# Substitutions in a minibinder against acylphosphatase

The target is acylphosphatase from Bacillota: MERRKYLFKGRVQGVGFRFRCFSIANELKLTGFVKNEYDGSVSMEVQGEGMIIERMIEKLYQQPFIEIEQIHYHLLNIKENEKSFEIRY

The starting design is a 90-residue minibinder: NSLTEEEKKEEANSLSVVATKENYSLHVRLSSLYRRLKKAKREGSESSREEIREIKREIEETIRELERRLPPEEFINMVLMIVLVVALEQ

Predicted structure:
Amino acid sequence: MERRKYLFKGRVQGVGFRFRCFSIANELKLTGFVKNEYDGSVSMEVQGEGMIIERMIEKLYQQPFIEIEQIHYHLLNIKENEKSFEIRY
Amino acid sequence: NSLTEEEKKEEANSLSVVATKENYSLHVRLSSLYRRLKKAKREGSESSREEIREIKREIEETIRELERRLPPEEFINMVLMIVLVVALEQ
Repeated sequence: MERRKYLFKGRVQGVGFRFRCFSIANELKLTGFVKNEYDGSVSMEVQGEGMIIERMIEKLYQQPFIEIEQIHYHLLNIKENEKSFEIRY
Repeated sequence: NSLTEEEKKEEANSLSVVATKENYSLHVRLSSLYRRLKKAKREGSESSREEIREIKREIEETIRELERRLPPEEFINMVLMIVLVVALEQ
């Protein structure tokens, strides 16, 4: 069980990226949130098993019309009692 | 070993990983190999000795490919993150 903060750079806003994060995270039973950033990137905090988080990222690279050119990530402390994955504004 | 669990957590928390699409597939492969290595070492049978040698060979190959593709700081951070995160998994 781990929590990661991702930053996605590329063609990631205005292309349904946040909805795909939401959909895939719920499919994989991951918790957290995804948010557009003012610089055109997308940030995501995601919590679950590391292998499943990595699978989510692989699925995101495969989505049509989305072009993830680069990711950055680092670890965060676990957030207790988180039950859902949400889109934040 | 040389680091406690809390020292491993602190070091992992200080790292930031950067990856492109091509390098992320190698990240996943390396993570999988280290998870397999941890499992094989835990089991400790004679058949696992040969499996451990093969996994180590595949790790070395994957690390060499990452080193060719990444700037030195990104390479070091990615490999250390994977090693530390897998070491901390139960």

All structures and binding outcomes here are computed predictions, and none has been measured.

## Around the binder's strand

True or false: K21R would boost the binder's affinity for the target. False; predicted affinity stays level. K21, in the binder's second helix, rests against target Y61. Arginine keeps that contact and adds a hydrogen bond to the Y61 backbone, with no evident benefit. The starting design remains the reference, the best design so far, on which each new variant is built.

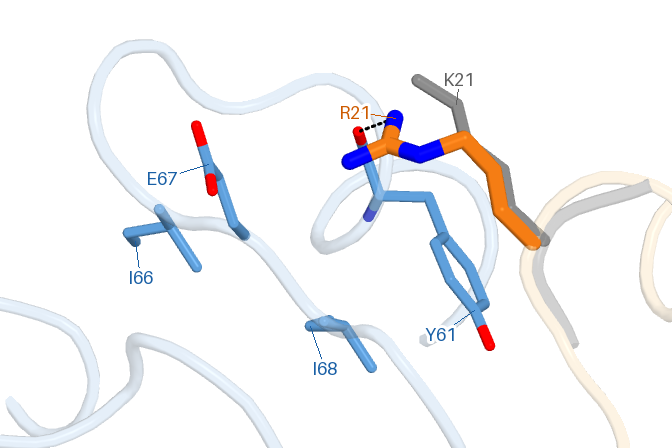
K21R, with the old side chain in gray, the new one in orange and target Y61, I66, E67 and I68 in blue. Dashes in these pictures mark polar contacts in a single prediction; a bond that most other predictions lack is treated as absent in the text.

True or false: relative to the reference, T20H would favor binding. False; it is predicted to strongly disfavor binding. T20, in the loop after the binder's strand, only grazes target Y61 and E69. With histidine, the binder cannot be placed reliably on the target, so this loop position may matter more than its light contacts suggest.

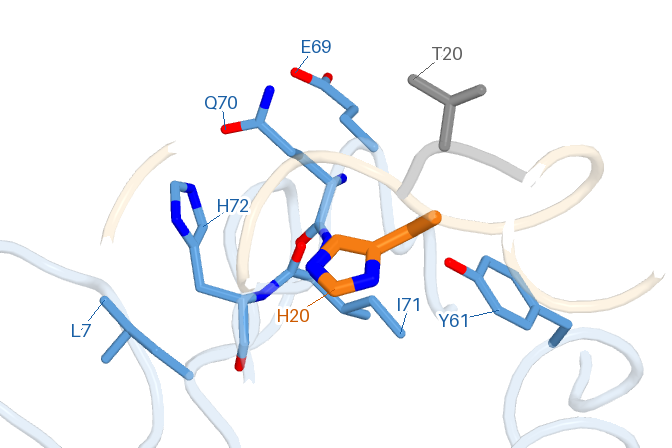
T20H laid onto the reference pose, near target Y61, E69, Q70 and I71.

Does the design bind better with N13M? Yes, it is predicted to bind better. N13, in the binder's first helix, hardly reaches target L75 and N77, whereas methionine settles against L75 and L76. A flexible, nonpolar side chain probably suits these leucines better than a short, polar amide. This variant becomes the reference.

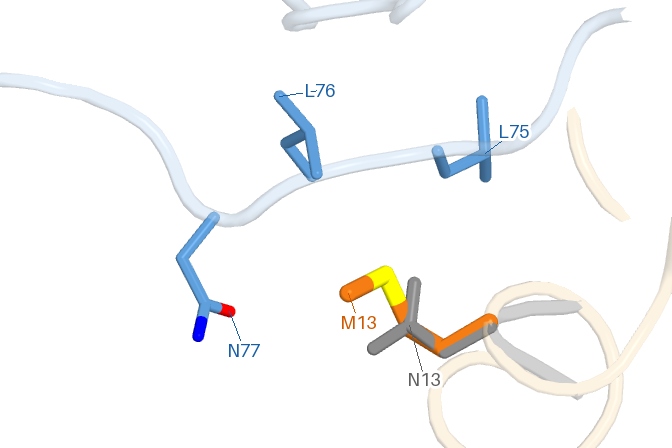
N13M beside target L75, L76 and N77.

True or false: A19P would raise affinity. False; predicted affinity falls sharply. A19, in the binder's strand, lies against target I71, and their backbones share a hydrogen bond. The proline variant has no dependable bound structure. Proline lacks a backbone NH and restricts the chain's shape, either of which could spoil the pairing between strands.

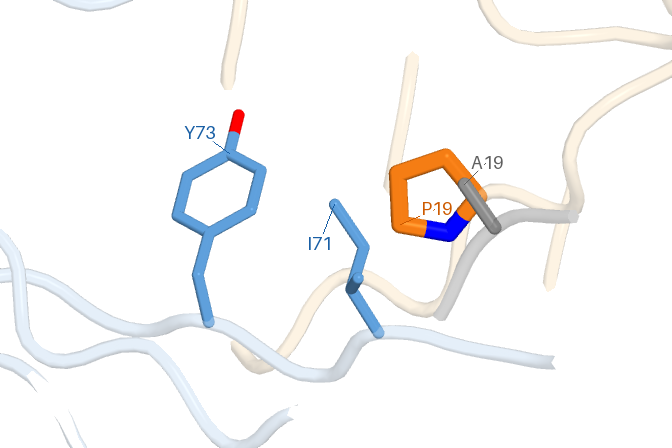
A19P beside target I71 and Y73.

True or false: compared with the reference, M13Y would favor binding. False; modelled binding is essentially unaffected. Tyrosine keeps methionine's contacts with target L75 and L76, reaches N77 and forms a hydrogen bond to the L76 backbone. Covering the leucines may be what counts, and methionine already does that, so M13 stays.

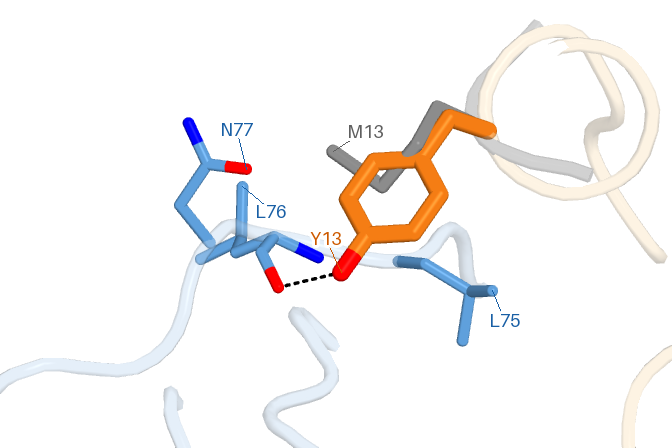
M13Y beside target L75, L76 and N77.

Does the binder hold the target better with A19K? No, predicted binding is far worse. The backbone hydrogen bond to target I71 survives, but the side chain now leans on Y73 instead of I71. Binder K21 gains a backbone hydrogen bond with target E69 while leaving Y61, and binder Y24 loses target I57 and I71. The long lysine seems to unsettle the neighboring hydrophobic packing.

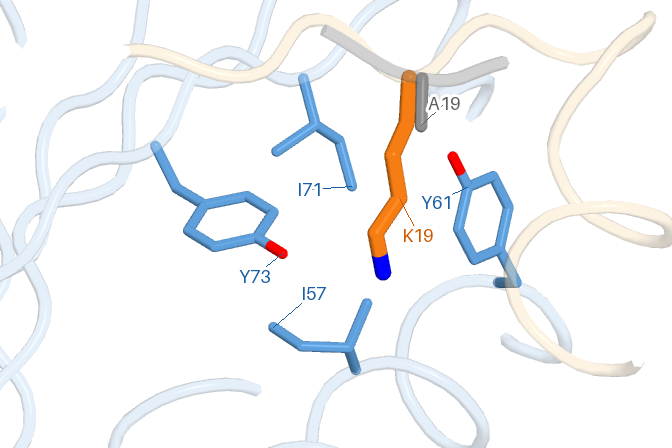
A19K among target I57, Y61, I71 and Y73.

True or false: T20F would boost affinity. False; computed affinity drops steeply. Threonine's light touch on target Y61 and E69 gives way to a complex too uncertain to interpret. As with histidine, a ring may fit poorly here, or the binder's loop may depend on threonine for its shape.

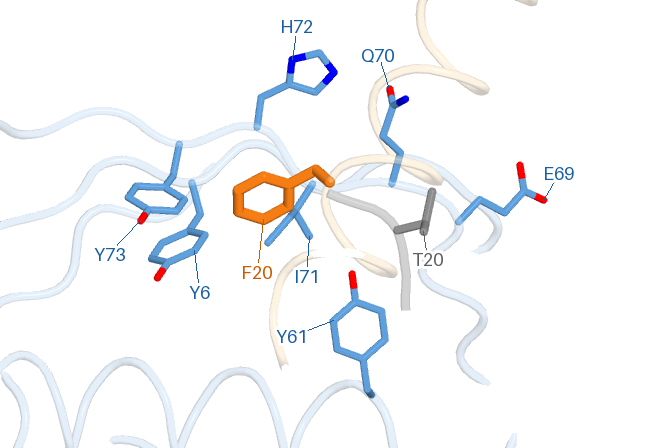
T20F laid onto the reference pose, near target Y61, E69, Q70 and I71.

True or false: relative to the reference, V17A would favor binding. False; it is expected to weaken binding greatly. V17, in the binder's strand, meets target Y73 through both its side chain and a backbone hydrogen bond. Alanine could in principle keep that bond, yet no convincing binding mode emerges, which suggests that valine's packing or its preference for strands is needed.

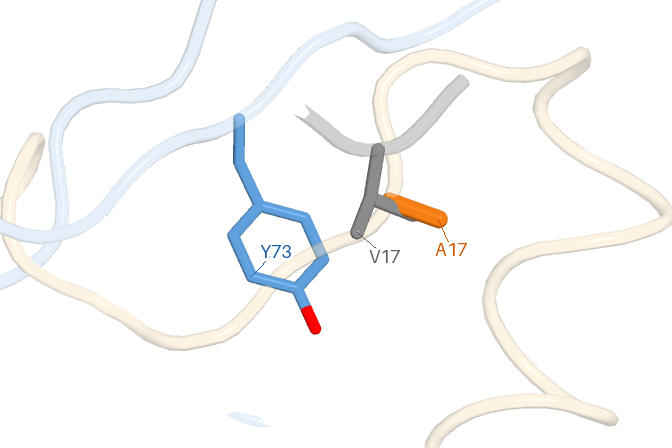
V17A laid onto the reference pose, beside target Y73.

Does the design bind better with V17F? No, it is predicted to bind far worse. Where valine fits against target Y73, phenylalanine leaves the binder's placement in doubt. With both a smaller and a larger nonpolar residue failing, the position appears to need something close to valine's size and branched shape.

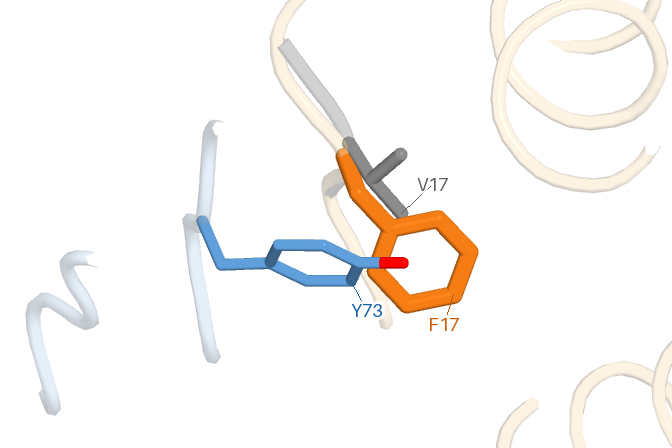
V17F beside target Y73.

## The first helix and the loops flanking the strand

True or false: A12Y would increase affinity. False; predicted affinity goes down a long way. A12, in the binder's first helix, only brushes target L75. Tyrosine makes fuller contact with that leucine, but elsewhere binder S31 loses its hydrogen bond to target E54. The ring may shift how the binder sits, though the contacts do not clearly explain so large a loss.

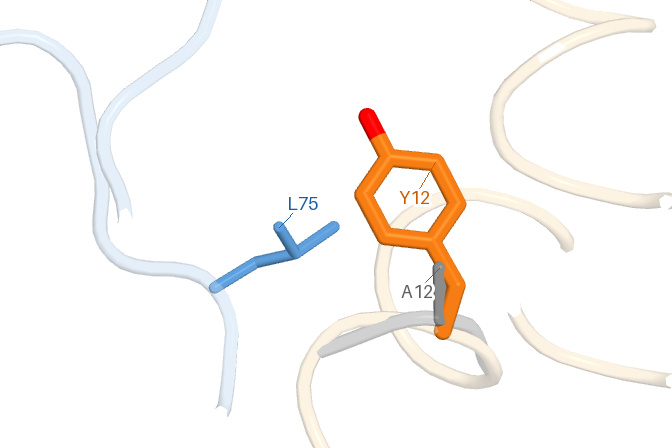
A12Y beside target L75.

True or false: T20E would improve on the reference's binding. False; modelled binding is much weaker. No trustworthy arrangement of the complex is found. Binder T20 lies near target Y61 and E69, so glutamate could be repelled by E69. But histidine and phenylalanine fail too, making a need for threonine's compact shape or hydroxyl the simpler inference.

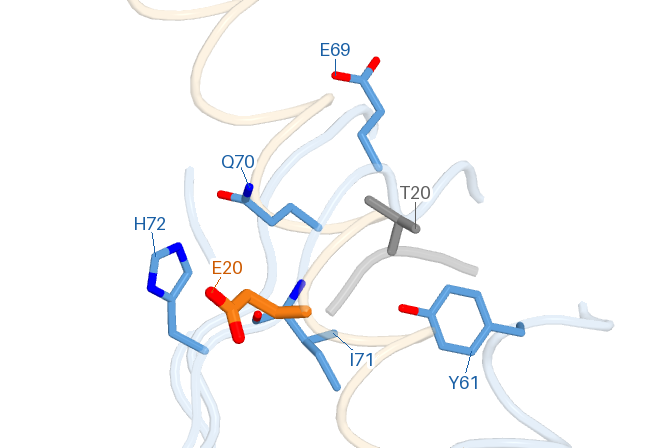
T20E laid onto the reference pose, near target Y61, E69, Q70 and I71.

Is binding any better with S16T? No, it is predicted to be about the same. S16, in the loop before the binder's strand, skims target Y73 and H74. Threonine also skims H72, but all these contacts remain faint, so its extra methyl group seems to find little to do.

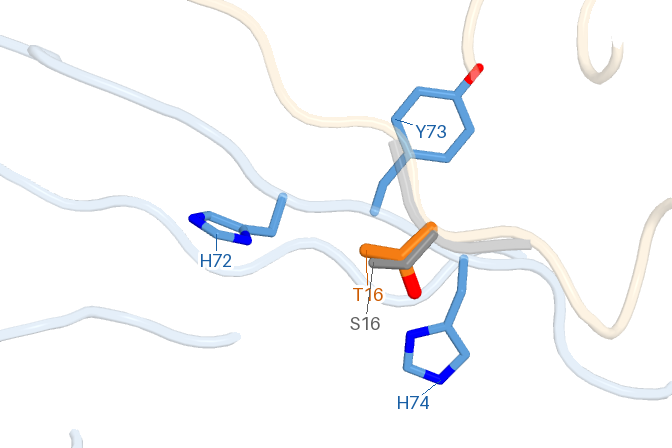
S16T beside target H72, Y73 and H74.

## The second helix and the binder's tail

True or false: Y24F would boost affinity. True, predicted affinity goes up. In the reference, Y24 of the binder's second helix nestles against target I57, Y61 and I71, where a helix meets a strand. Phenylalanine keeps those contacts and also lies against E54. Removing the hydroxyl plausibly lets the ring sit more comfortably in this largely nonpolar groove. The reference now carries N13M+Y24F.

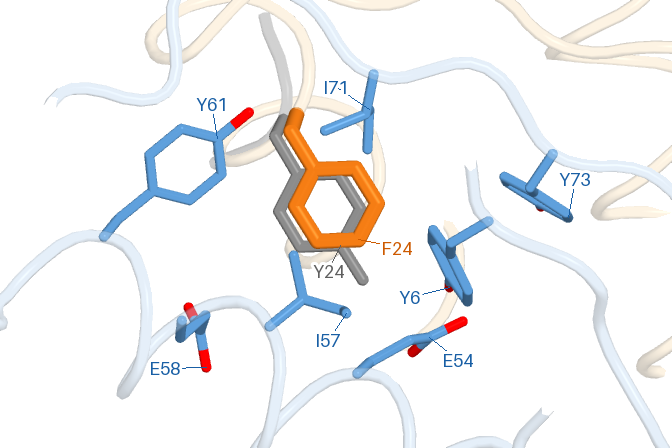
Y24F among target E54, I57, E58, Y61 and I71.

True or false: relative to this reference, R35Y would favor binding. False; computed binding hardly changes. Binder R35 touches target M51 and forms a salt bridge with E54, but sits near the positively charged R4. Tyrosine keeps only the M51 contact, and binder E89 now lies near the like-charged target E49. Giving up an attraction and a repulsion together may roughly cancel out.

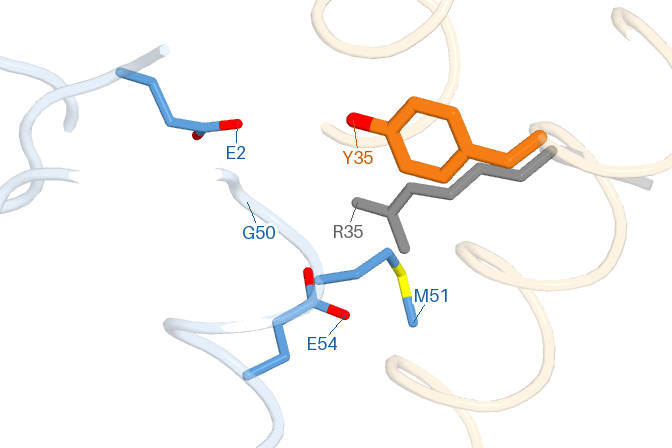
R35Y near target E2, G50, M51 and E54.

Does the design bind better with E89Q? No, the prediction is about the same. E89, in the binder's tail, is close to target E2, another negative charge. Glutamine removes that pairing and scarcely meets E2, while binder V28 gains contact with target E54. The repulsion may cost little at a chain end, where water can screen it.

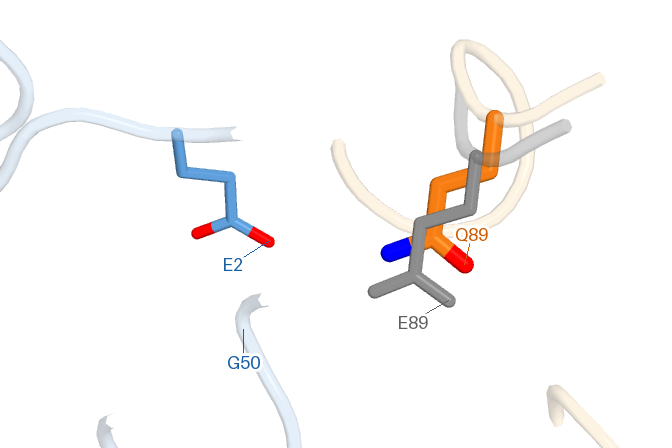
E89Q near target E2 and G50.

True or false: F24I would raise affinity. False; predicted affinity goes down. Isoleucine still touches target I57, Y61 and I71, but loses phenylalanine's contact with E54. Being hydrophobic is apparently only part of the job, and the broad ring probably fills the groove better than a shorter, branched side chain.

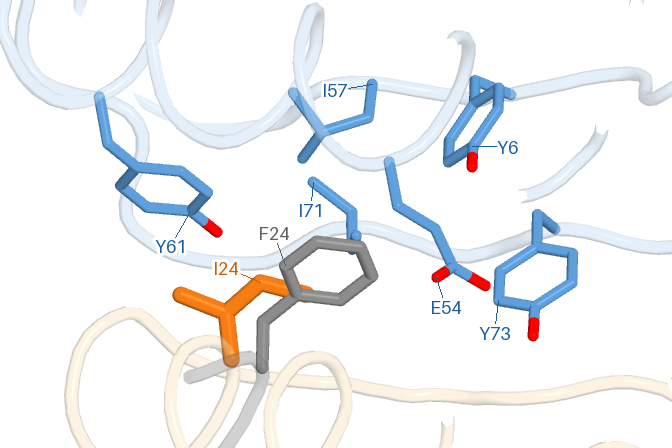
F24I among target E54, I57, Y61 and I71.

True or false: compared with the reference, F24D would favor binding. False; it is predicted to disfavor binding heavily. The binder has no well-defined position on the target, so new contacts cannot be read. Aspartate would put a small, charged group against target I57, Y61 and I71, close to the acidic E54, likely sacrificing packing and adding repulsion.

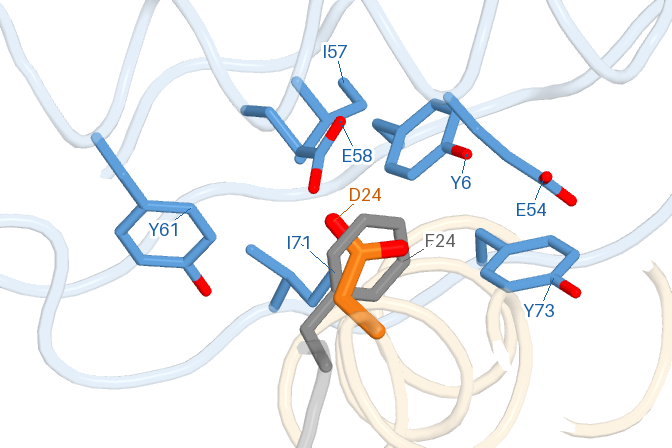
F24D laid onto the reference pose, among target E54, I57, E58, Y61 and I71.

## Along the target's strand and adjoining loop

Does the binder hold the target better with V18T? No, modelled binding is about the same. V18, in the binder's strand, lies across target Q70 and H72. Threonine has a similar branched shape, preserves both contacts and adds a hydrogen bond to H72. That bond may simply replace one with water, and V18 stays.

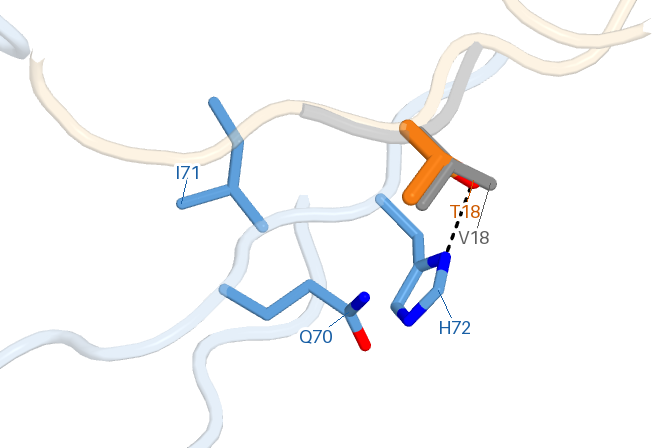
V18T beside target Q70, I71 and H72.

True or false: M13S would boost affinity. False; computed affinity goes down. In the current reference, binder M13 covers target L75, L76 and N77, while serine makes no lasting contact with the target. This fits the other residues tried here: short, polar asparagine and serine seem unable to cover the leucines as methionine and tyrosine do.

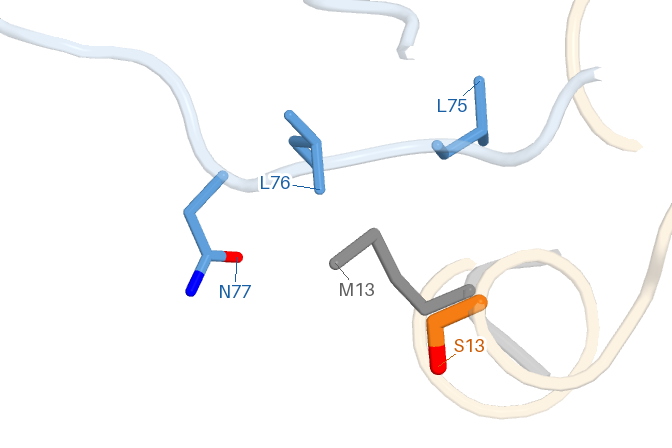
M13S beside target L75, L76 and N77.

## The interface as a whole

The best design overall is N13M+Y24F. It has a confidently modelled interface and is predicted to bind far better than the starting design.

Its sequence is: NSLTEEEKKEEAMSLSVVATKENFSLHVRLSSLYRRLKKAKREGSESSREEIREIKREIEETIRELERRLPPEEFINMVLMIVLVVALEQ

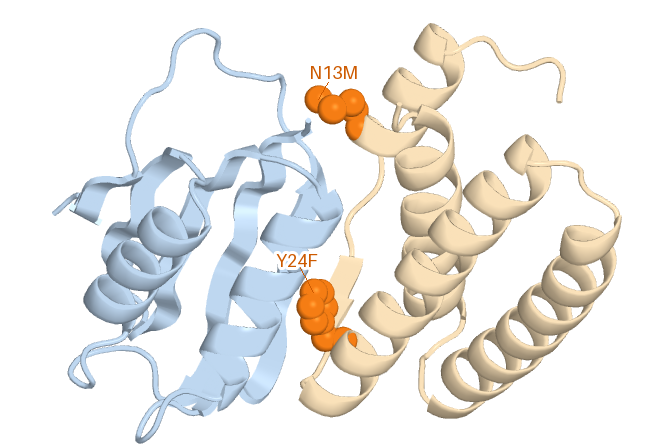
The final complex, with the target in pale blue, the binder in pale orange and the N13M+Y24F side chains as orange spheres.

The predictions favor a binder that pairs a short strand with the target's strand, through backbone hydrogen bonds from binder V17 to target Y73 and from binder A19 to target I71. Valine at 17, alanine at 19 and threonine in the loop at 20 do far better than every replacement tried. Binder position 18, facing target Q70 and H72, accepts valine or threonine.

They also favor nonpolar packing around that strand. Binder position 24 does best with phenylalanine in the groove formed by target I57, Y61 and I71, ahead of tyrosine and isoleucine. Binder position 13 needs enough reach to cover target L75 and L76, which methionine or tyrosine provides. Binder H27, M81 and V85 add contacts around target Y73 and L75, and binder V28 and S31 meet the target's helix, though none of these was varied.

The substitutions tried at binder positions 16, 21, 35 and 89 make little predicted difference, even when they add a hydrogen bond or remove a like-charge pairing. What the predictions argue against is resizing V17, putting proline or lysine at 19, replacing T20, or placing tyrosine at 12, a short polar residue at 13 or a negative charge at 24.